Reshaping a nanobody against the bacterial toxin RelE

The starting design was a 126-residue nanobody set against a largely helical face of the bacterial addiction module toxin RelE. Nothing was tested at the bench, so every structure and effect on binding here is a prediction.

Target sequence: MAYTVEFLKTAEEELAKLPKEAQRQIIKKVEVLRNDPRPPVAKQLKSAEKFLRLRVGDYRVIYLVEGKHLVVLVVSIGDRKDIYDRLEELSSRVKKWRHTKA

Starting nanobody: EVQLLESGGGLVQAGDSLRLSCAASGRSFSFYSMGWFRQAPGKEREFVAAIRWSDGSTYYADSVKGRFTISRDNAKNTVYLQMNSLKPEDTAIYYCAAILVGPEDFPRDPSDYDYWGQGTQVTVSS

A model of the two together, with the target as the first chain:
């Protein structure tokens, strides 16, 4: 069963600012999620939205799996030092996204 | 890496329609922003239209707004340019171009794009 990968607008902007090689590496890992949305290397974070995290070099990709719509939603991409400080803000962004899907 | 091959060009009369196709080969097509450019004899390559990888949003040069439509089919790794109400001024070699992700605004400069097709000739007679 194949999932559609979507990006929050803010995650798209974060990806676009990264060096091209980092973009390529992140895209390779994210493409795998279409057919395997919860790979063993993804860590589920303790968060209300049940975020999952992929490590890609110095970067972290925060995403969630929306099974109702077969969507993998990329919520944020950031440097490993900074990404975890924003989990509450990311939850708010996901709630807004969910309303657009209703 | 992606390779691009345009098709669908030809000789048409003013007022006619024509649809160009750009077949992409390679991985991760859905992460590429795509553009169409054109170059008339003796002129610089100019922007025609672009379509963003993430949400399929589009942007057009003023000279083609309302007449041309860019679209994409990620299942077929293909980008299209539907050209309606063609004018002699539309005569050019049309090039498909691609960039992985791309800048936050629409990439309109040829130097923004990393991959190019060989071009397809469109000639519009009066």
């Amino acid at each position: 069963m194949a999932y559609t990968v979507e990006f929050l607008k803010t995650a798209e902007e974060e990806l676009a600012k990264l060096p091209k090689e980092a973009q390529r590496q992140i895209i390779k890992k994210v493409e795998v999620l279409r057919n395997d949305p919860r790979p063993p290397v993804a860590k589920q974070l303790k968060s209300a939205e049940k975020f999952l995290r992929l490590r890609v070099g110095d970067y972290r990709v925060i995403y969630l799996v929306e099974g109702k719509h077969l969507v993998v939603l990329v919520v944020s991409i950031g440097d490993r030092k900074d990404i975890y400080d924003r989990l509450e803000e990311l939850s708010s962004r996901v709630k807004k996204w969910r309303h657009t899907k209703a | 890496e992606v390779q691009l091959l345009e098709s669908g060009g030809g000789l048409v009369q003013a007022g006619d329609s024509l649809r160009l196709s750009c077949a992409a080969s390679g991985r991760s097509f859905s992460f590429y922003s795509m553009g169409w450019f054109r170059q008339a004899p003796g002129k610089e390559r100019e922007f025609v239209a672009a379509i963003r990888w993430s949400d399929g949003s589009t942007y057009y040069a003023d000279s083609v707004k309302g007449r041309f439509t860019i679209s994409r089919d990620n299942a077929k790794n293909t980008v299209y340019l539907q050209m309606n109400s063609l004018k002699p001024e539309d005569t050019a070699i049309y090039y498909c171009a691609a960039i992985l992700v791309g800048p936050e605004d629409f990439p309109r400069d040829p130097s923004d794009y990393d991959y190019w097709g060989q071009g397809t000739q469109v000639t519009v007679s009066s």

Residues are numbered sequentially along each chain, not by an antibody scheme. In CDR1, F31 lay against target F7, I27 and E31, and S30 hydrogen-bonded to target R34. In CDR2, W53 covered target F7, E12 and L15, while R52 and S54 made polar contacts with target E12. In CDR3, L100 met target R24 and I27, V101 met target L15, A16 and Q23, and D114 formed a salt bridge with target K20.

Every replacement below was made in the nanobody. Each mutant was built from and compared with the template, the best design up to that point.

With S28H in CDR1, the modelled interaction got much weaker. The serine had only grazed target I27 and E31. The mutant could not be placed reliably, so its contacts offered no explanation.

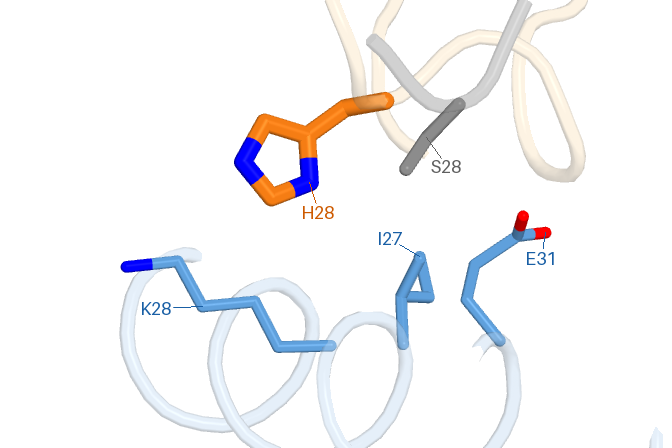
S28H is overlaid on the template's pose near target I27, K28 and E31, with the old side chain gray, the new one orange and target residues blue. The close-ups each come from a single predicted structure, whose polar contacts are dashed; only those that persist from model to model count as bonds in the text.

S28L with G102D in CDR3 scored below the template in the prediction. Both original residues were marginal, S28 beside target I27 and E31 and G102 beside target A16. The binding pose became uncertain, and neither replacement could be singled out.

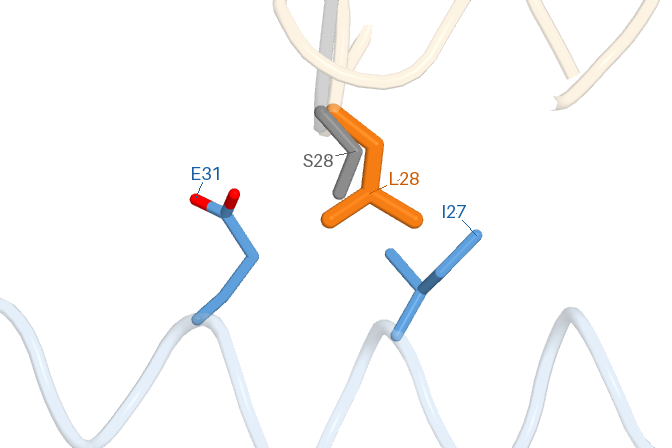
S28L is overlaid on the template's pose beside target I27 and E31.

The CDR3 pair L100N and E104M sent computed binding sharply down. L100 had rested on target R24 and I27, while E104 had pressed against the similarly charged target E13. No dependable pose emerged. Putting a polar amide against isoleucine may have cost more than removing the repulsion could repay.

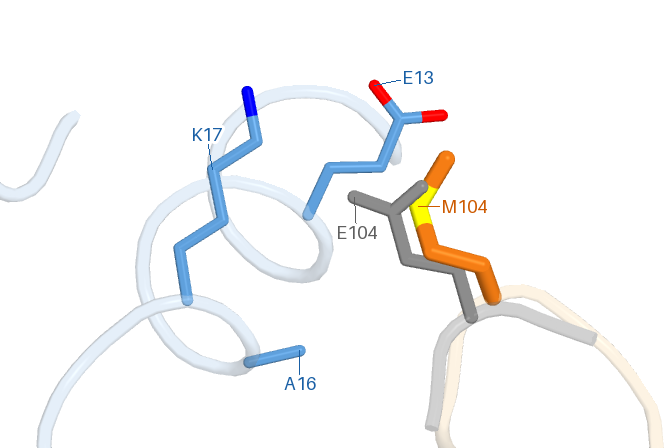
E104M is shown with target E13, A16 and K17.

W53R in CDR2 came out far behind in the prediction. The tryptophan had spread across target F7, E12 and L15, and without it the nanobody found no clear placement. Arginine can pair with glutamate, but was probably a poor substitute for a broad ring on phenylalanine and leucine.

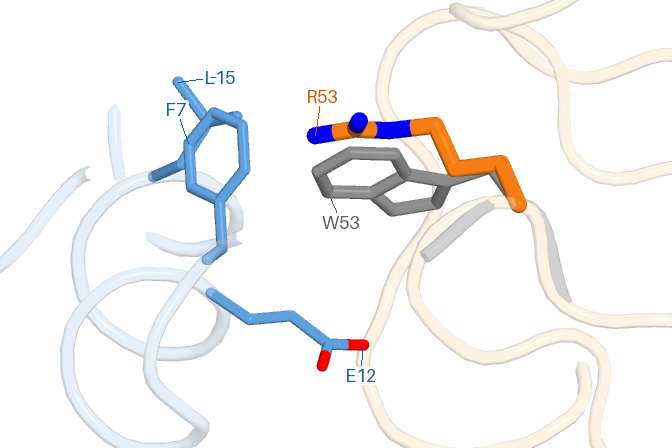
W53R is overlaid on the template's pose among target F7, E12 and L15.

Combining S28H with E104R made the modelled interaction much stronger. H28 settled against target I27 and E31 and hydrogen-bonded to the glutamate. R104 still touched target E13, but no longer brought a negative charge to it. Since S28H alone had fared badly, E104R made the difference in this background, plausibly by relieving repulsion. Whether arginine would have sufficed without the histidine was untested. Both replacements entered the template.

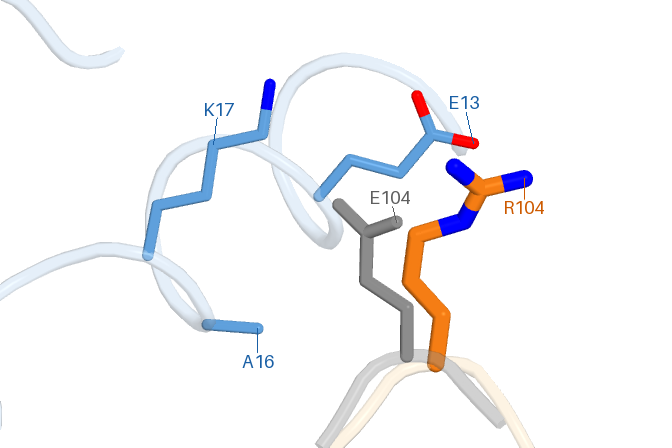
E104R is shown with target E13, A16 and K17.

When D55R was added in CDR2, computed binding went up. The aspartate had made no lasting contact. The arginine reached the backbone of target F7 with a hydrogen bond, lay against target K9 and E12, and formed a salt bridge with E12. Its length and positive charge appeared to suit this acidic spot, and it was carried forward.

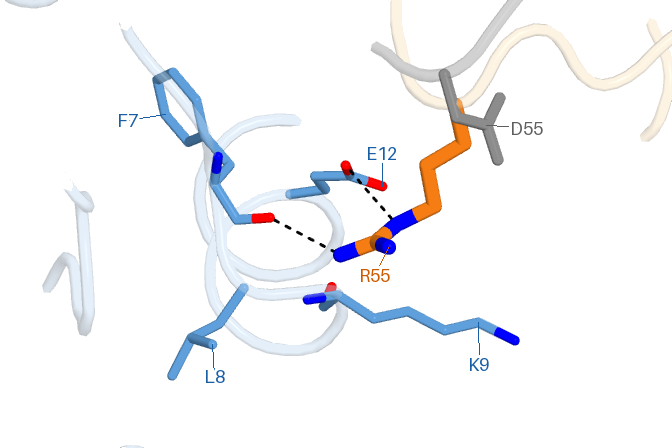
D55R is shown with target F7, L8, K9 and E12.

F31M in CDR1 scored far below the updated template in the prediction. Methionine kept the contacts with target F7 and I27 but lost the one with target E31. A flexible chain probably filled this space less well than a flat, rigid ring, although both are hydrophobic.

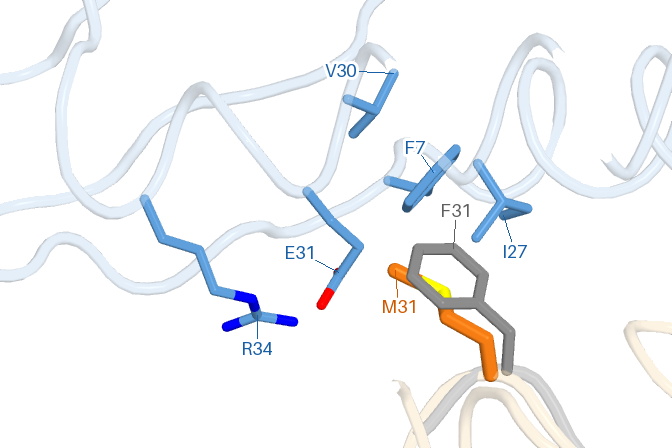
F31M is shown with target F7, I27, V30, E31 and R34.

The modelled interaction got weaker with R55W. Tryptophan preserved the hydrogen bond to the backbone of target F7 and lay against target L8 and K9, but gave up the salt bridge with target E12. Nanobody R52 picked up a bridge to that glutamate, apparently without making up the loss. This suggested that position 55 benefited from charge as well as reach.

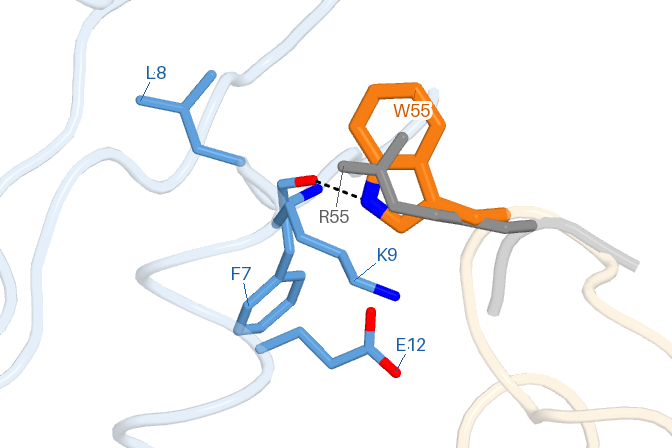
R55W is shown with target F7, L8, K9 and E12.

Together, L100I and G102S lowered computed binding steeply. Isoleucine touched target I27, as the template's leucine did, and serine only brushed target A16, as the glycine had. These nearly unchanged contacts did not explain the drop.

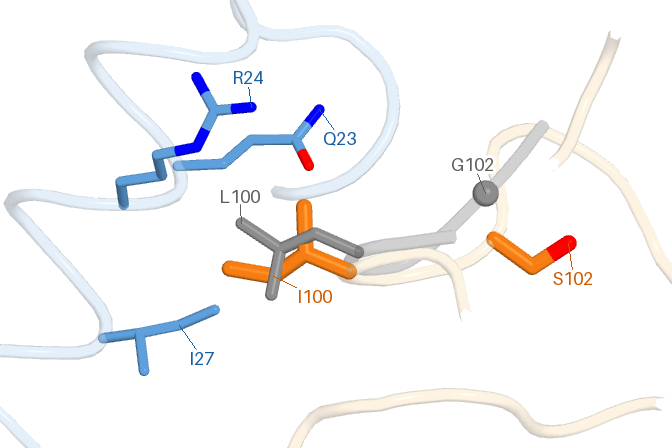
The L100I and G102S mutant is shown near target Q23, R24 and I27.

The mutant carrying S30G and D114F finished far behind in the prediction. Glycine could not keep the serine's hydrogen bond to target R34, and phenylalanine could not keep the aspartate's salt bridge with target K20. Neither found another stable contact. Losing polar links in both CDR1 and CDR3 was the likely cause, though their shares could not be separated.

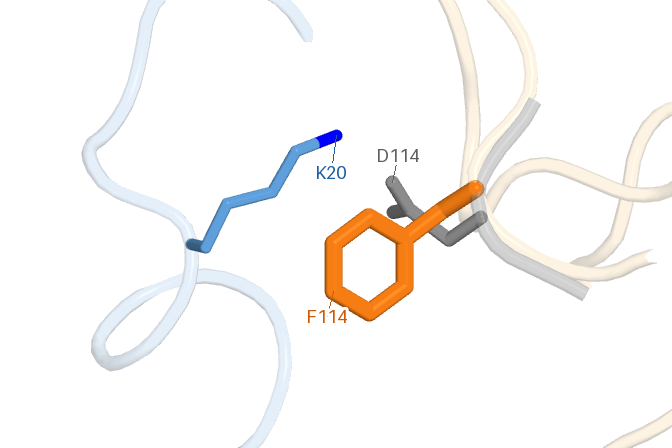
D114F is shown with target K20.

F31E left the modelled interaction much weaker. The ring's contacts with target F7, I27 and E31 gave way to an unresolved pose. A carboxylate would plausibly be unwelcome among hydrophobic side chains and next to the target's own glutamate.

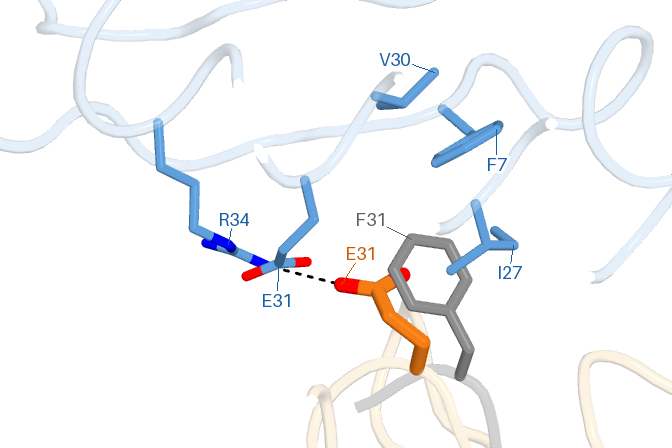
F31E is shown with target F7, I27, V30, E31 and R34.

Exchanging residue types through F31L and L100F drove computed binding far down. Both original side chains had leaned on target I27, with F31 also reaching target F7 and E31. The mutant had no trustworthy pose. Its overall composition was unchanged, which suggested that the location of each shape mattered.

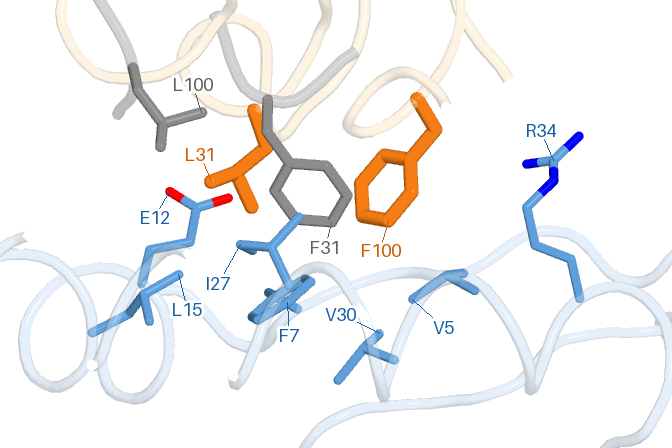
F31L and L100F are shown with target V5, F7, E12, L15, I27, V30 and R34.

L100V scored below the template in the prediction. Valine retained target I27 and added target R24, while nanobody I99, V101 and G102 gained contacts with target K20, I27 and Q23, respectively. However, nanobody H28 lost its packing on target I27, W53 on target L15, and S54 on target E12. The shorter side chain seemed to draw CDR3 in at the expense of the other loops.

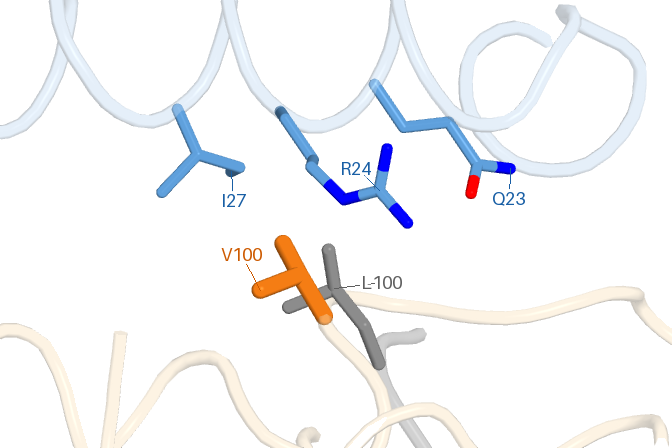
L100V is shown with target Q23, R24 and I27.

With F31V and R55V, the modelled interaction weakened greatly. The ring against target F7 and I27 and the arginine paired with target E12 were both removed, and the nanobody's position became unclear. Valine was probably too short to do either job, though this mutant tested the two only together.

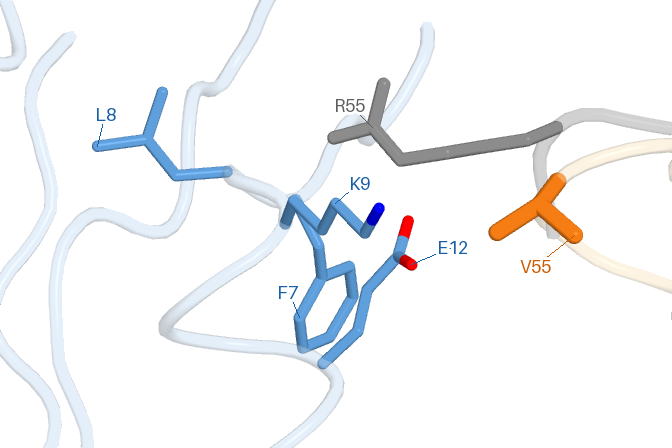
R55V is overlaid on the template's pose near target F7, L8, K9 and E12.

G102Y came out far behind in the prediction. Glycine had just skimmed target A16, and the much larger tyrosine made no persistent contact. So small a contact change did not account for the result, although the loop may have needed glycine's backbone freedom.

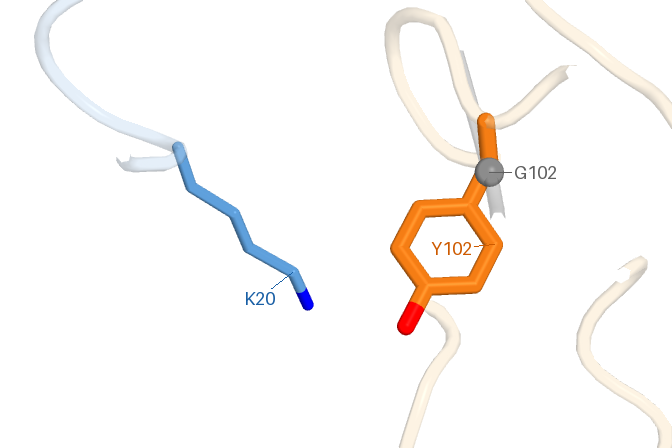
G102Y is shown with target K20.

Computed binding went down with F31W and R55H. Tryptophan kept the phenylalanine's contacts, added target V30 and hydrogen-bonded to target E31. Histidine hydrogen-bonded to target E12 and the backbone of target F7, but lacked the arginine's salt bridge. Meanwhile, nanobody H28 and S30 lost their hydrogen bonds to target E31 and R34. Either crowding within CDR1 or the missing charge could have outweighed the new contacts.

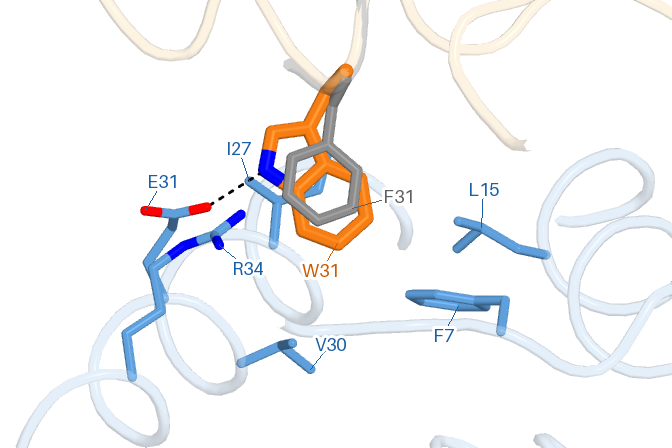
F31W is shown with target F7, L15, I27, V30, E31 and R34.

S54P with V101I scored far below the template in the prediction. Proline still touched target E12 but had no hydroxyl to bond with it. Isoleucine kept the valine's contacts with target L15, A16 and Q23 and added target I27. Elsewhere, nanobody S30 lost its bond to target R34 and R55 slipped off target K9. The lost polar contacts offered a likely reason, without showing which replacement was responsible.

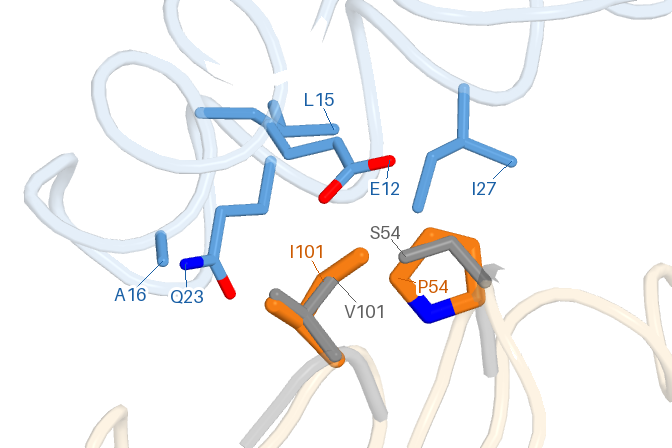
V101I and S54P are shown with target E12, L15, A16, Q23 and I27.

The best design overall carried S28H, D55R and E104R. Its modelled interaction was much stronger than that of the starting nanobody, and its interface was predicted with confidence.

Final nanobody: EVQLLESGGGLVQAGDSLRLSCAASGRHFSFYSMGWFRQAPGKEREFVAAIRWSRGSTYYADSVKGRFTISRDNAKNTVYLQMNSLKPEDTAIYYCAAILVGPRDFPRDPSDYDYWGQGTQVTVSS

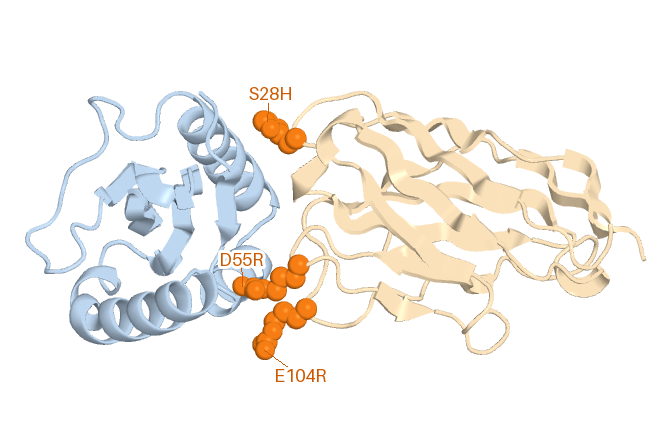
The final complex is shown with the target pale blue, the nanobody pale orange and the side chains that differ from the start as orange spheres.

Against this face of RelE, the predictions favor a closely fitted hydrophobic center on target F7, L15 and I27. The nanobody supplied it with phenylalanine at 31, tryptophan at 53, leucine at 100 and valine at 101. The evidence was clearest for the first three, where even single replacements lowered computed binding.

Around that center, the predictions favor complementary polar groups: arginine at nanobody position 55 for target E12, and histidine at 28 for target E31 when accompanied by arginine at 104. That last arginine ended up near target K17, a like charge, so its value may lie mostly in displacing an acid from beside target E13. Nanobody S30, S54 and D114 served target R34, E12 and K20 and appear worth keeping, though they were changed only in pairs. The predictions argue against charges in the hydrophobic center, bulk in place of nanobody G102, and new contacts that come at the cost of existing hydrogen bonds and salt bridges.